The target was a SpaA-like prealbumin fold domain-containing protein from Streptomyces, possibly a single domain of it: MTPTTGSLTLDKTDAKNGRPLAGAVFELWRESNDVPGLQTTGADPDTLTDAGCSTDGAGQCAFDDLPLGEYYLREIAVPEGYVLPANPVSGPFEVTEANSSEGVTVELSNKRGEPCKGKDCKDDTHKSTHA

The starting design was a 93-residue minibinder: SKKKEMKILLIIILIILKIMYKKTKDKKARKAIKFEIKIIKLLLKNKQVSEEALKELQKRITDLAYKVYGPKMAELINKIFDYFRKVMAKNKQ

Modelled complex:
């Protein structure tokens, strides 16, 4: 009677030390055009769900009540000091009847950026030599 | 700073989205507007937003504004995004 649904949990960490990383913002997309990979634009894009998330203090995002299918996570913002990956899209992750009760767990990490150097940080206090 | 300009942009867009939500009774538009409001609120907590994601956010919100208000509001929103992105690019220098 009720359609089977599953879940997806994202565990986000600092790539160097493995600590939980809070404040990384993700979109959850569902494969809906049968073309491999995530298509966010064009005539027949995949489906942007209404389940956006920012990772919490434990580095987690939880997505519940997901229809069966293939999903992508797209990172759209990172905490201060971190670098957004060159490829911000992860997946596909398959939510199936077989894994619906246990849920799908995804582990992702971000690398810290180099400290602001020279002219790349001209909008901060490095301009303390004011005239 | 770039962080201040991003926050100001997001607050302006949030206000516009809330007004758009009150204006339309189209269920699909209301759902889309609520999602964008949620995203904007999440981004306000962060200081480093993807440029690619910001461009796509601009496109989605402009398209919603076209649907809800028409082309004049869509153009205004586009100009607001473009202004702040230009200012943030200059402040990087």
């Amino acid at each position: 009677m009720t359609p089977t649904t599953g879940s997806l949990t994202l565990d986000k960490t600092d790539a160097k030390n493995g600590r939980p990383l809070a404040g990384a913002v993700f979109e959850l997309w569902r494969e809906s055009n049968d073309v491999p990979g995530l298509q966010t634009t064009g005539a027949d894009p995949d489906t942007l769900t209404d389940a956006g998330c920012s990772t919490d203090g434990a580095g987690q995002c939880a997505f519940d009540d997901l229809p069966l299918g293939e999903y992508y996570l797209r990172e759209i913002a990172v905490p201060e000091g971190y670098v957004l990956p060159a490829n911000p899209v992860s997946g596909p992750f398959e939510v199936t009847e077989a894994n619906s009760s246990e849920g799908v767990t995804v582990e992702l990490s971000n690398k810290r950026g180099e400290p602001c150097k020279g002219k790349d940080c001209k909008d901060d206090t490095h301009k303390s030599t004011h005239a | 700073s770039k962080k201040k300009e991003m926050k100001i942009l997001l607050i302006i867009i949030l206000i516009i989205l809330k007004i758009m939500y009150k204006k339309t009774k189209d269920k699909k538009a209301r759902k889309a507007i609520k999602f964008e409001i949620k995203i904007i609120k999440l981004l306000l907590k962060n200081k480093q937003v993807s440029e690619e994601a910001l461009k796509e956010l601009q496109k989605r919100i402009t398209d919603l504004a076209y649907k809800v208000y028409g082309p004049k509001m869509a153009e205004l929103i586009n100009k607001i995004f473009d202004y702040f992105r230009k200012v943030m690019a200059k402040n990087k220098q």

The site spanned target strands bearing Val25, Glu27 and Arg74 to Val78, plus loops around Thr40, Leu48 to Gly52 and Leu84. The binder covered it with its second and third helices and a short strand between them. All structures and outcomes here were computational predictions, not assay results. Every mutation was in the binder, and each variant was built on and compared with the current lead, initially the starting design.

## Position 35

Phe35, which lay against target Leu48 and Asp50, was changed to Lys. This left a far stronger predicted binder, which became the current lead. Lys35 hydrogen-bonded to the backbone of target Leu48 and rested on Thr49 and Asp50. An amine probably suited this polar, acidic loop better than an aromatic ring.

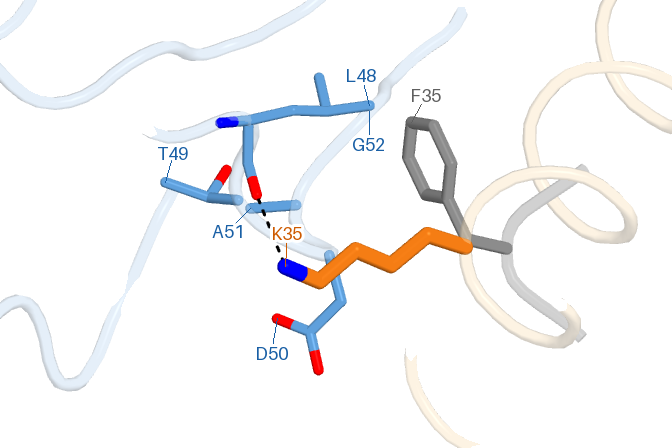
Phe35 to Lys near target Leu48 to Gly52, with the old side chain gray, the new one orange and target residues blue. Here and below, any dashes link polar atoms that lie close in one sampled model; the text follows the consensus of the predictions, so the two can differ.

## Positions 3, 50, 52 and 56

The mutations were Lys3 to Pro, Ser50 to Val, Glu52 to Phe and Glu56 to Phe. Lys3 and Glu56 had formed salt bridges with target Glu80 and Arg74, Ser50 had paired with the target's Ile76 backbone, and Glu52 had grazed Arg74. Predicted affinity fell steeply, and no reliable complex emerged. Losing two salt bridges may have contributed.

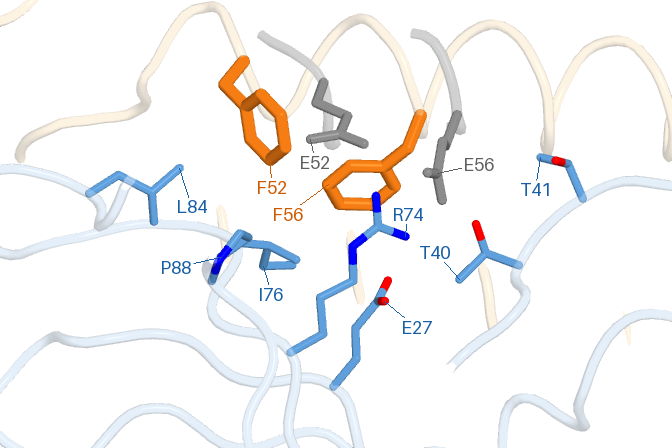
Glu56 to Phe and Glu52 to Phe near target Thr40, Arg74 and Ile76.

## Position 48

Gln48 to Leu replaced a strand residue that hydrogen-bonded to the backbone of target Val78, Pro79 and Tyr82. Predicted affinity was maintained, and the lead stood. Leucine kept the main-chain pairing with Val78 and met target Leu84, so nonpolar contact plausibly offset the other two bonds it lost.

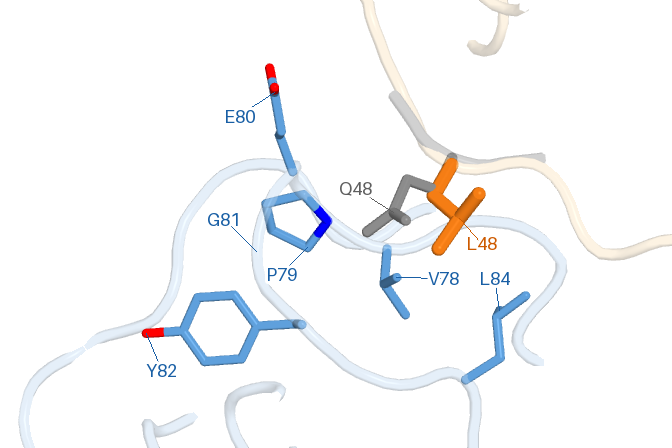
Gln48 to Leu near target Val78, Tyr82 and Leu84.

## Positions 35, 52, 56 and 60

This variant combined Lys35 to Phe, Glu52 to Leu, Glu56 to Lys and Arg60 to Val. Lys35 had bonded to the target's Leu48 backbone, Glu52 and Glu56 had faced target Arg74, and Arg60 had paired with target Glu27. Interaction was predicted to be strongly disfavoured, with no dependable placement. Besides undoing the earlier gain, the variant removed two salt bridges and would have set a positive charge beside Arg74.

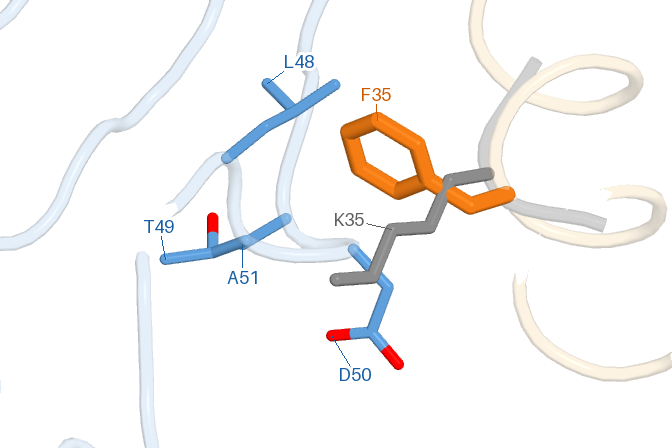
Lys35 to Phe near target Leu48 to Ala51, overlaid on the earlier design's pose.

## Position 56

Glu56 to Asp shortened the acid that engaged target Thr40, Thr41 and Arg74. The variant was essentially unchanged in predicted binding and was not adopted. Aspartate kept the Thr40 hydrogen bond and the Arg74 salt bridge, suggesting that either acid could reach these partners.

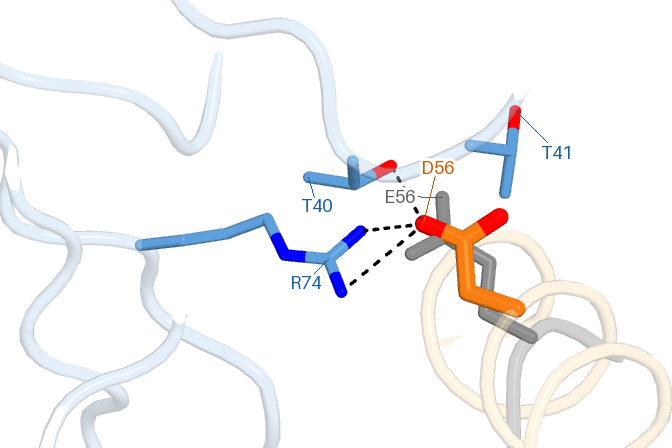
Glu56 to Asp near target Thr40, Thr41 and Arg74.

## Position 39

Ile39, in light contact with target Glu27 and Ile76, became Val. This left a weaker predicted binder, and the lead stood. Valine brushed the same two residues, so the contacts did not explain the loss. Its lower helix propensity was one possible cause.

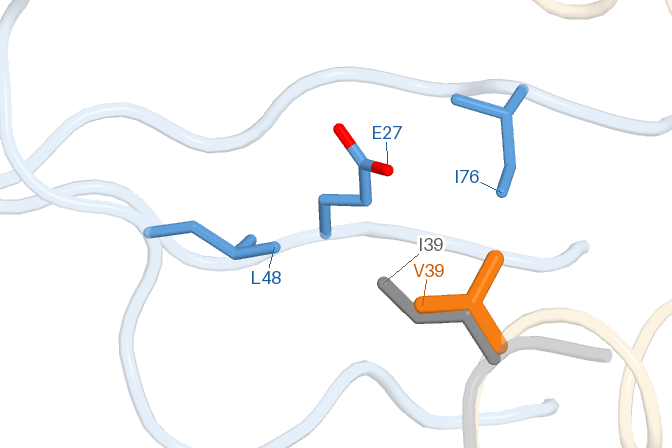
Ile39 to Val near target Glu27, Leu48 and Ile76.

## Positions 36, 43, 47 and 48

The mutations were Glu36 to Val, Leu43 to Tyr, Lys47 to Asp and Gln48 to Arg. On the target, Glu36 had grazed Leu48, Leu43 had covered Val25 and Ile76, Lys47 had touched Gly23, Val25 and Ala77, and Gln48 had paired with Val78. Computed affinity fell sharply, and the binder could not be placed with confidence. Tyrosine may have crowded the nonpolar patch, or aspartate may have suited it poorly.

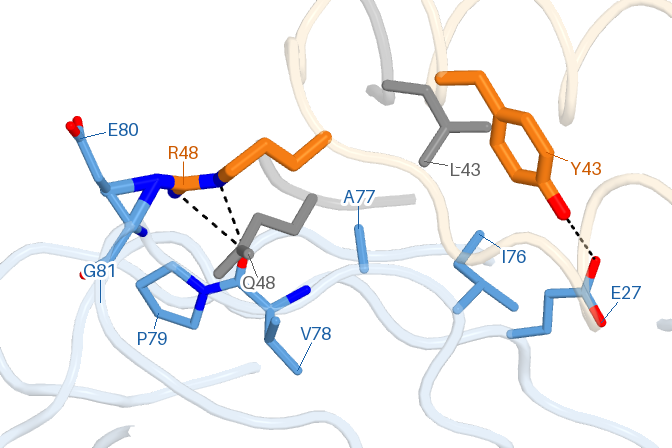
Gln48 to Arg and Leu43 to Tyr near target Ile76 to Glu80.

## Positions 47, 48, 56 and 91

This variant combined Lys47 to Val, Gln48 to Leu, Glu56 to Asp and Asn91 to Ala. Lys47 and Gln48 had lain along the target's Ala77 and Val78, Glu56 had engaged its Thr40 and Arg74, and Asn91 had made no lasting contact. Predicted affinity increased, and all four mutations entered the current lead.

Val47 sat against target Ala77 and Val78, Leu48 reached target Leu84, and Asp56 kept the hydrogen bond and salt bridge. Valine favours strands and may have steadied the pairing. However, although Leu48 and Asp56 had each been neutral alone, neither Val47 nor Ala91 was tested separately, so the gain belonged to the set.

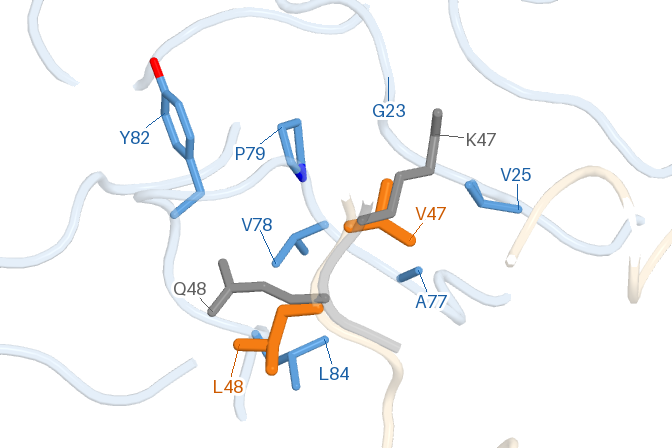
Gln48 to Leu and Lys47 to Val near target Ala77, Val78 and Leu84.

## Positions 35, 39, 50 and 53

The mutations were Lys35 to Glu, Ile39 to Lys, Ser50 to Asp and Ala53 to Ser. Lys35 had rested on target Asp50, and the other three had touched target Ile76. Interaction was heavily disfavoured in the prediction, which gave no credible arrangement. Likely problems were an acid facing Asp50 and new polar groups around the hydrophobic Ile76.

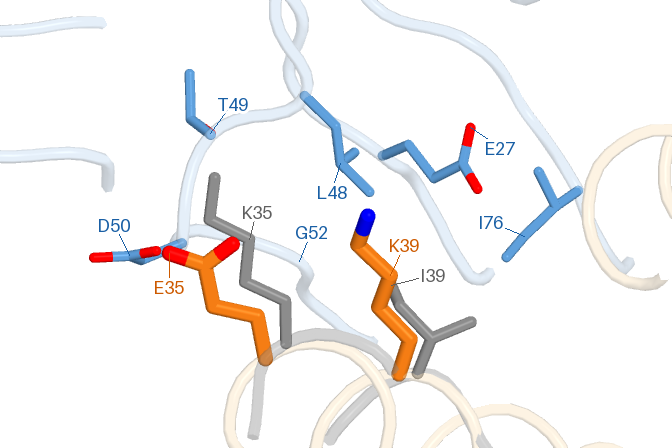
Lys35 to Glu and Ile39 to Lys near target Asp50 and Ile76, overlaid on the earlier design's pose.

## Position 24

Thr24 to Ala altered a loop residue with no persistent target contact. Predicted binding was about the same, and the mutation was not kept. Alanine also stayed clear of the target, consistent with a position outside the interface.

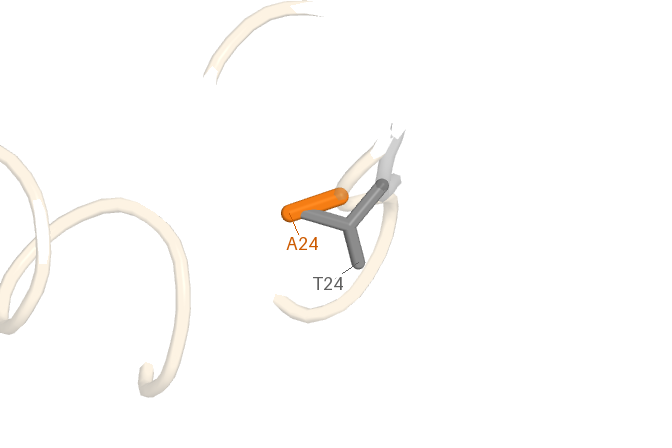
Thr24 to Ala, with no target residue near enough to draw.

## Positions 35, 42, 43 and 53

This variant combined Lys35 to Arg, Leu42 to Arg, Leu43 to Ile and Ala53 to Pro. Lys35 had held the target's Leu48 backbone, both leucines had covered target Val25, and Leu43 and Ala53 had met target Ile76. The result was a far weaker predicted binder with no trustworthy pose. Arg42 would have put charge on a nonpolar patch, and Pro53 could have distorted the third helix.

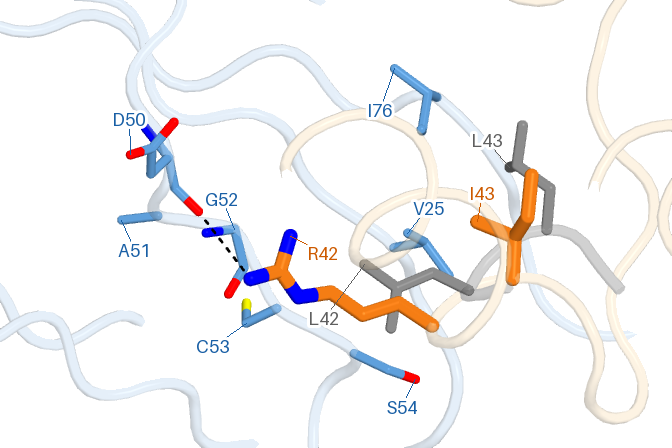
Leu42 to Arg and Leu43 to Ile near target Val25, Cys53 and Ile76.

## Positions 48, 50, 56 and 60

The mutations were Leu48 to Asn, Ser50 to Tyr, Asp56 to Ser and Arg60 to Gly. The first two residues had paired with target Val78 and Ile76, and the others had formed salt bridges with target Arg74 and Glu27. Modelled affinity dropped far below the lead's, leaving the complex unresolved. Both charge pairs were removed, and tyrosine may have been too large beside the strand.

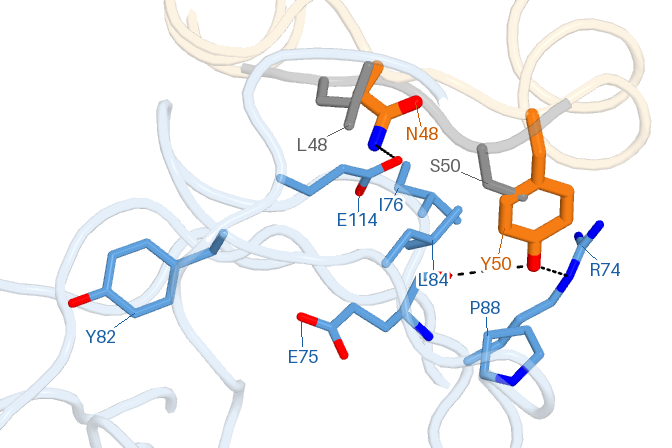
Ser50 to Tyr and Leu48 to Asn near target Ile76, Tyr82 and Leu84.

## Position 53

Ala53, which sat against target Ile76, became Thr. Predicted affinity decreased greatly, and the lead stood. Threonine still touched Ile76, but binder Val47 lost target Ala77 and Val78, and binder Leu48 lost its backbone bond to Val78. The larger, branched side chain probably shifted the binder enough to loosen the strand pairing.

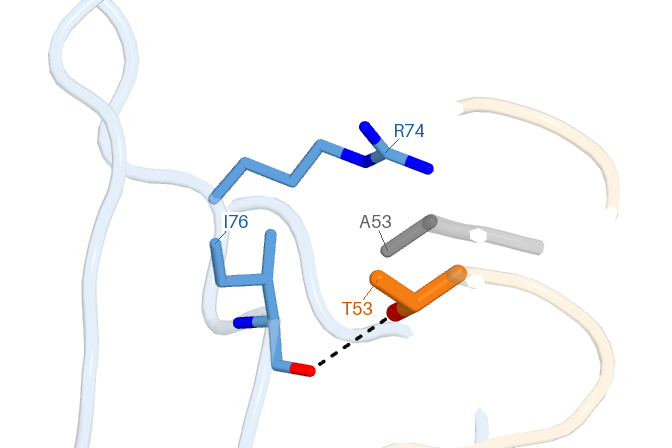
Ala53 to Thr near target Arg74 and Ile76.

## Positions 47, 48, 49 and 60

This variant combined Val47 to Ile, Leu48 to Met, Val49 to Ala and Arg60 to Tyr. The three strand residues had run along target Ile76 to Val78 and Leu84, while Arg60 had paired with target Glu27. Interaction was predicted to be much less favourable, and no convincing complex formed. Alanine may have weakened the strand, and tyrosine could not supply the lost charge.

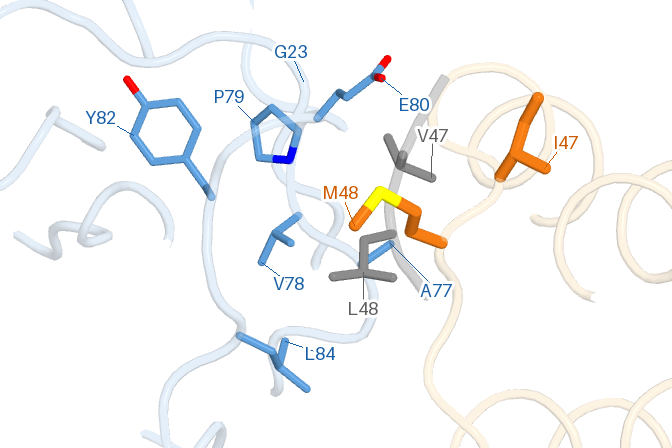
Leu48 to Met and Val47 to Ile near target Ala77, Val78 and Leu84.

## Position 50

Ser50 to Ala removed the hydroxyl from a residue that paired with the target's Ile76 backbone and touched its Leu84. Computed binding was effectively unchanged, so serine stayed. Alanine kept these contacts, suggesting that the main chain mattered more than the hydroxyl.

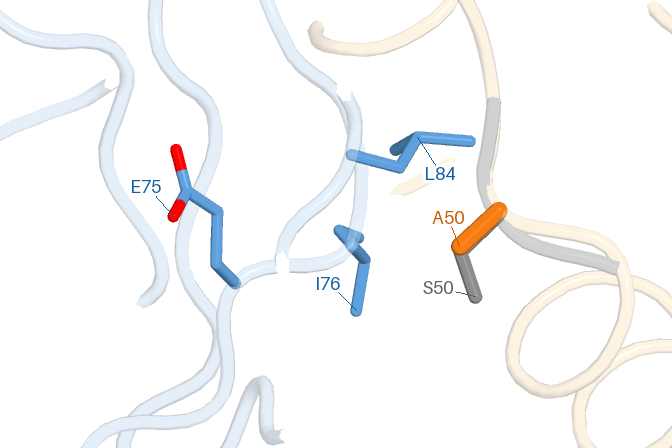
Ser50 to Ala near target Glu75, Ile76 and Leu84.

## Positions 31, 39, 56 and 59

The mutations were Lys31 to Arg, Ile39 to Val, Asp56 to Gln and Lys59 to Arg. Neither lysine had made a stable contact, Ile39 had grazed target Glu27 and Ile76, and Asp56 had engaged target Thr40 and Arg74. The variant was a much weaker predicted binder and was set aside. Arg31 gained a salt bridge to target Asp50, while Gln56 hydrogen-bonded to Thr40 and Arg74 without a charge pair. That loss may have added to the cost of Val39, already unfavourable alone.

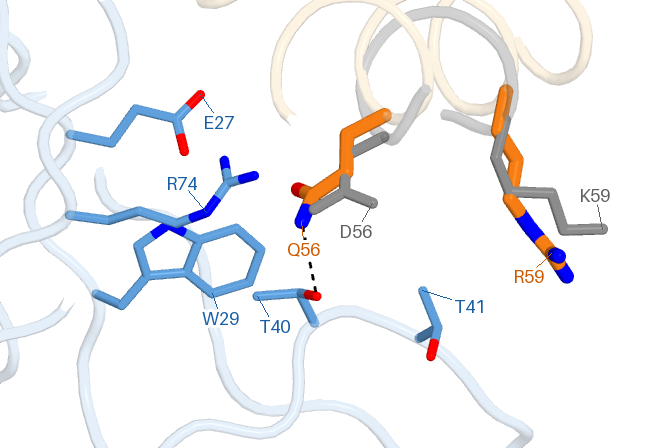
Asp56 to Gln and Lys59 to Arg near target Thr40, Thr41 and Arg74.

## What the predictions favoured

The best design carried Phe35 to Lys, Lys47 to Val, Gln48 to Leu, Glu56 to Asp and Asn91 to Ala. It had a confidently modelled interface and was predicted to bind far better than the starting design.

Its sequence was: SKKKEMKILLIIILIILKIMYKKTKDKKARKAIKKEIKIIKLLLKNVLVSEEALKDLQKRITDLAYKVYGPKMAELINKIFDYFRKVMAKAKQ

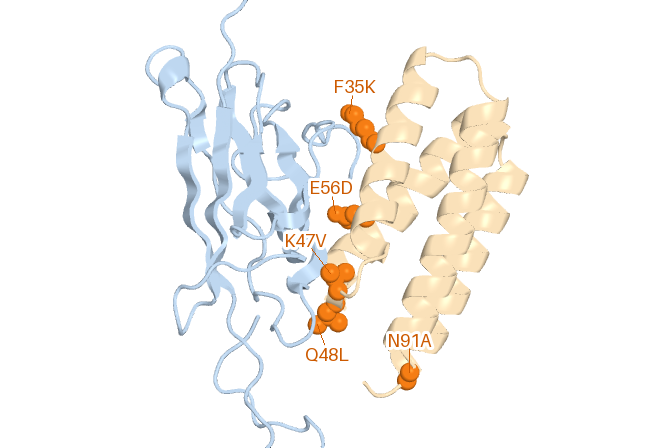
The final complex, with the target pale blue, the binder pale orange and side chains that differ from the start as orange spheres.

The predictions favoured a binder paired with the target's strand, through backbone bonds from binder positions 48 and 50 to target Val78 and Ile76. Position 48 accepted Gln or Leu, and position 50 accepted Ser or Ala. Beside them, binder Leu42, Leu43 and Val47 covered the nonpolar surface of target Val25 and Ile76 to Val78. Position 53 preferred a small Ala to Thr, and position 39 preferred Ile to Val.

Around this centre, the best design offered complementary charges: Lys35 at the target's Leu48 to Asp50 loop, an acid at 56 (Glu served equally) for target Arg74, Arg60 for target Glu27 and Lys3 for target Glu80. Lys35 was the clearest single gain.

The predictions argued against added bulk at position 53. Less certainly, since these changes came only in combination, they also argued against removing the salt bridges or placing charged or large groups on the target's nonpolar patch.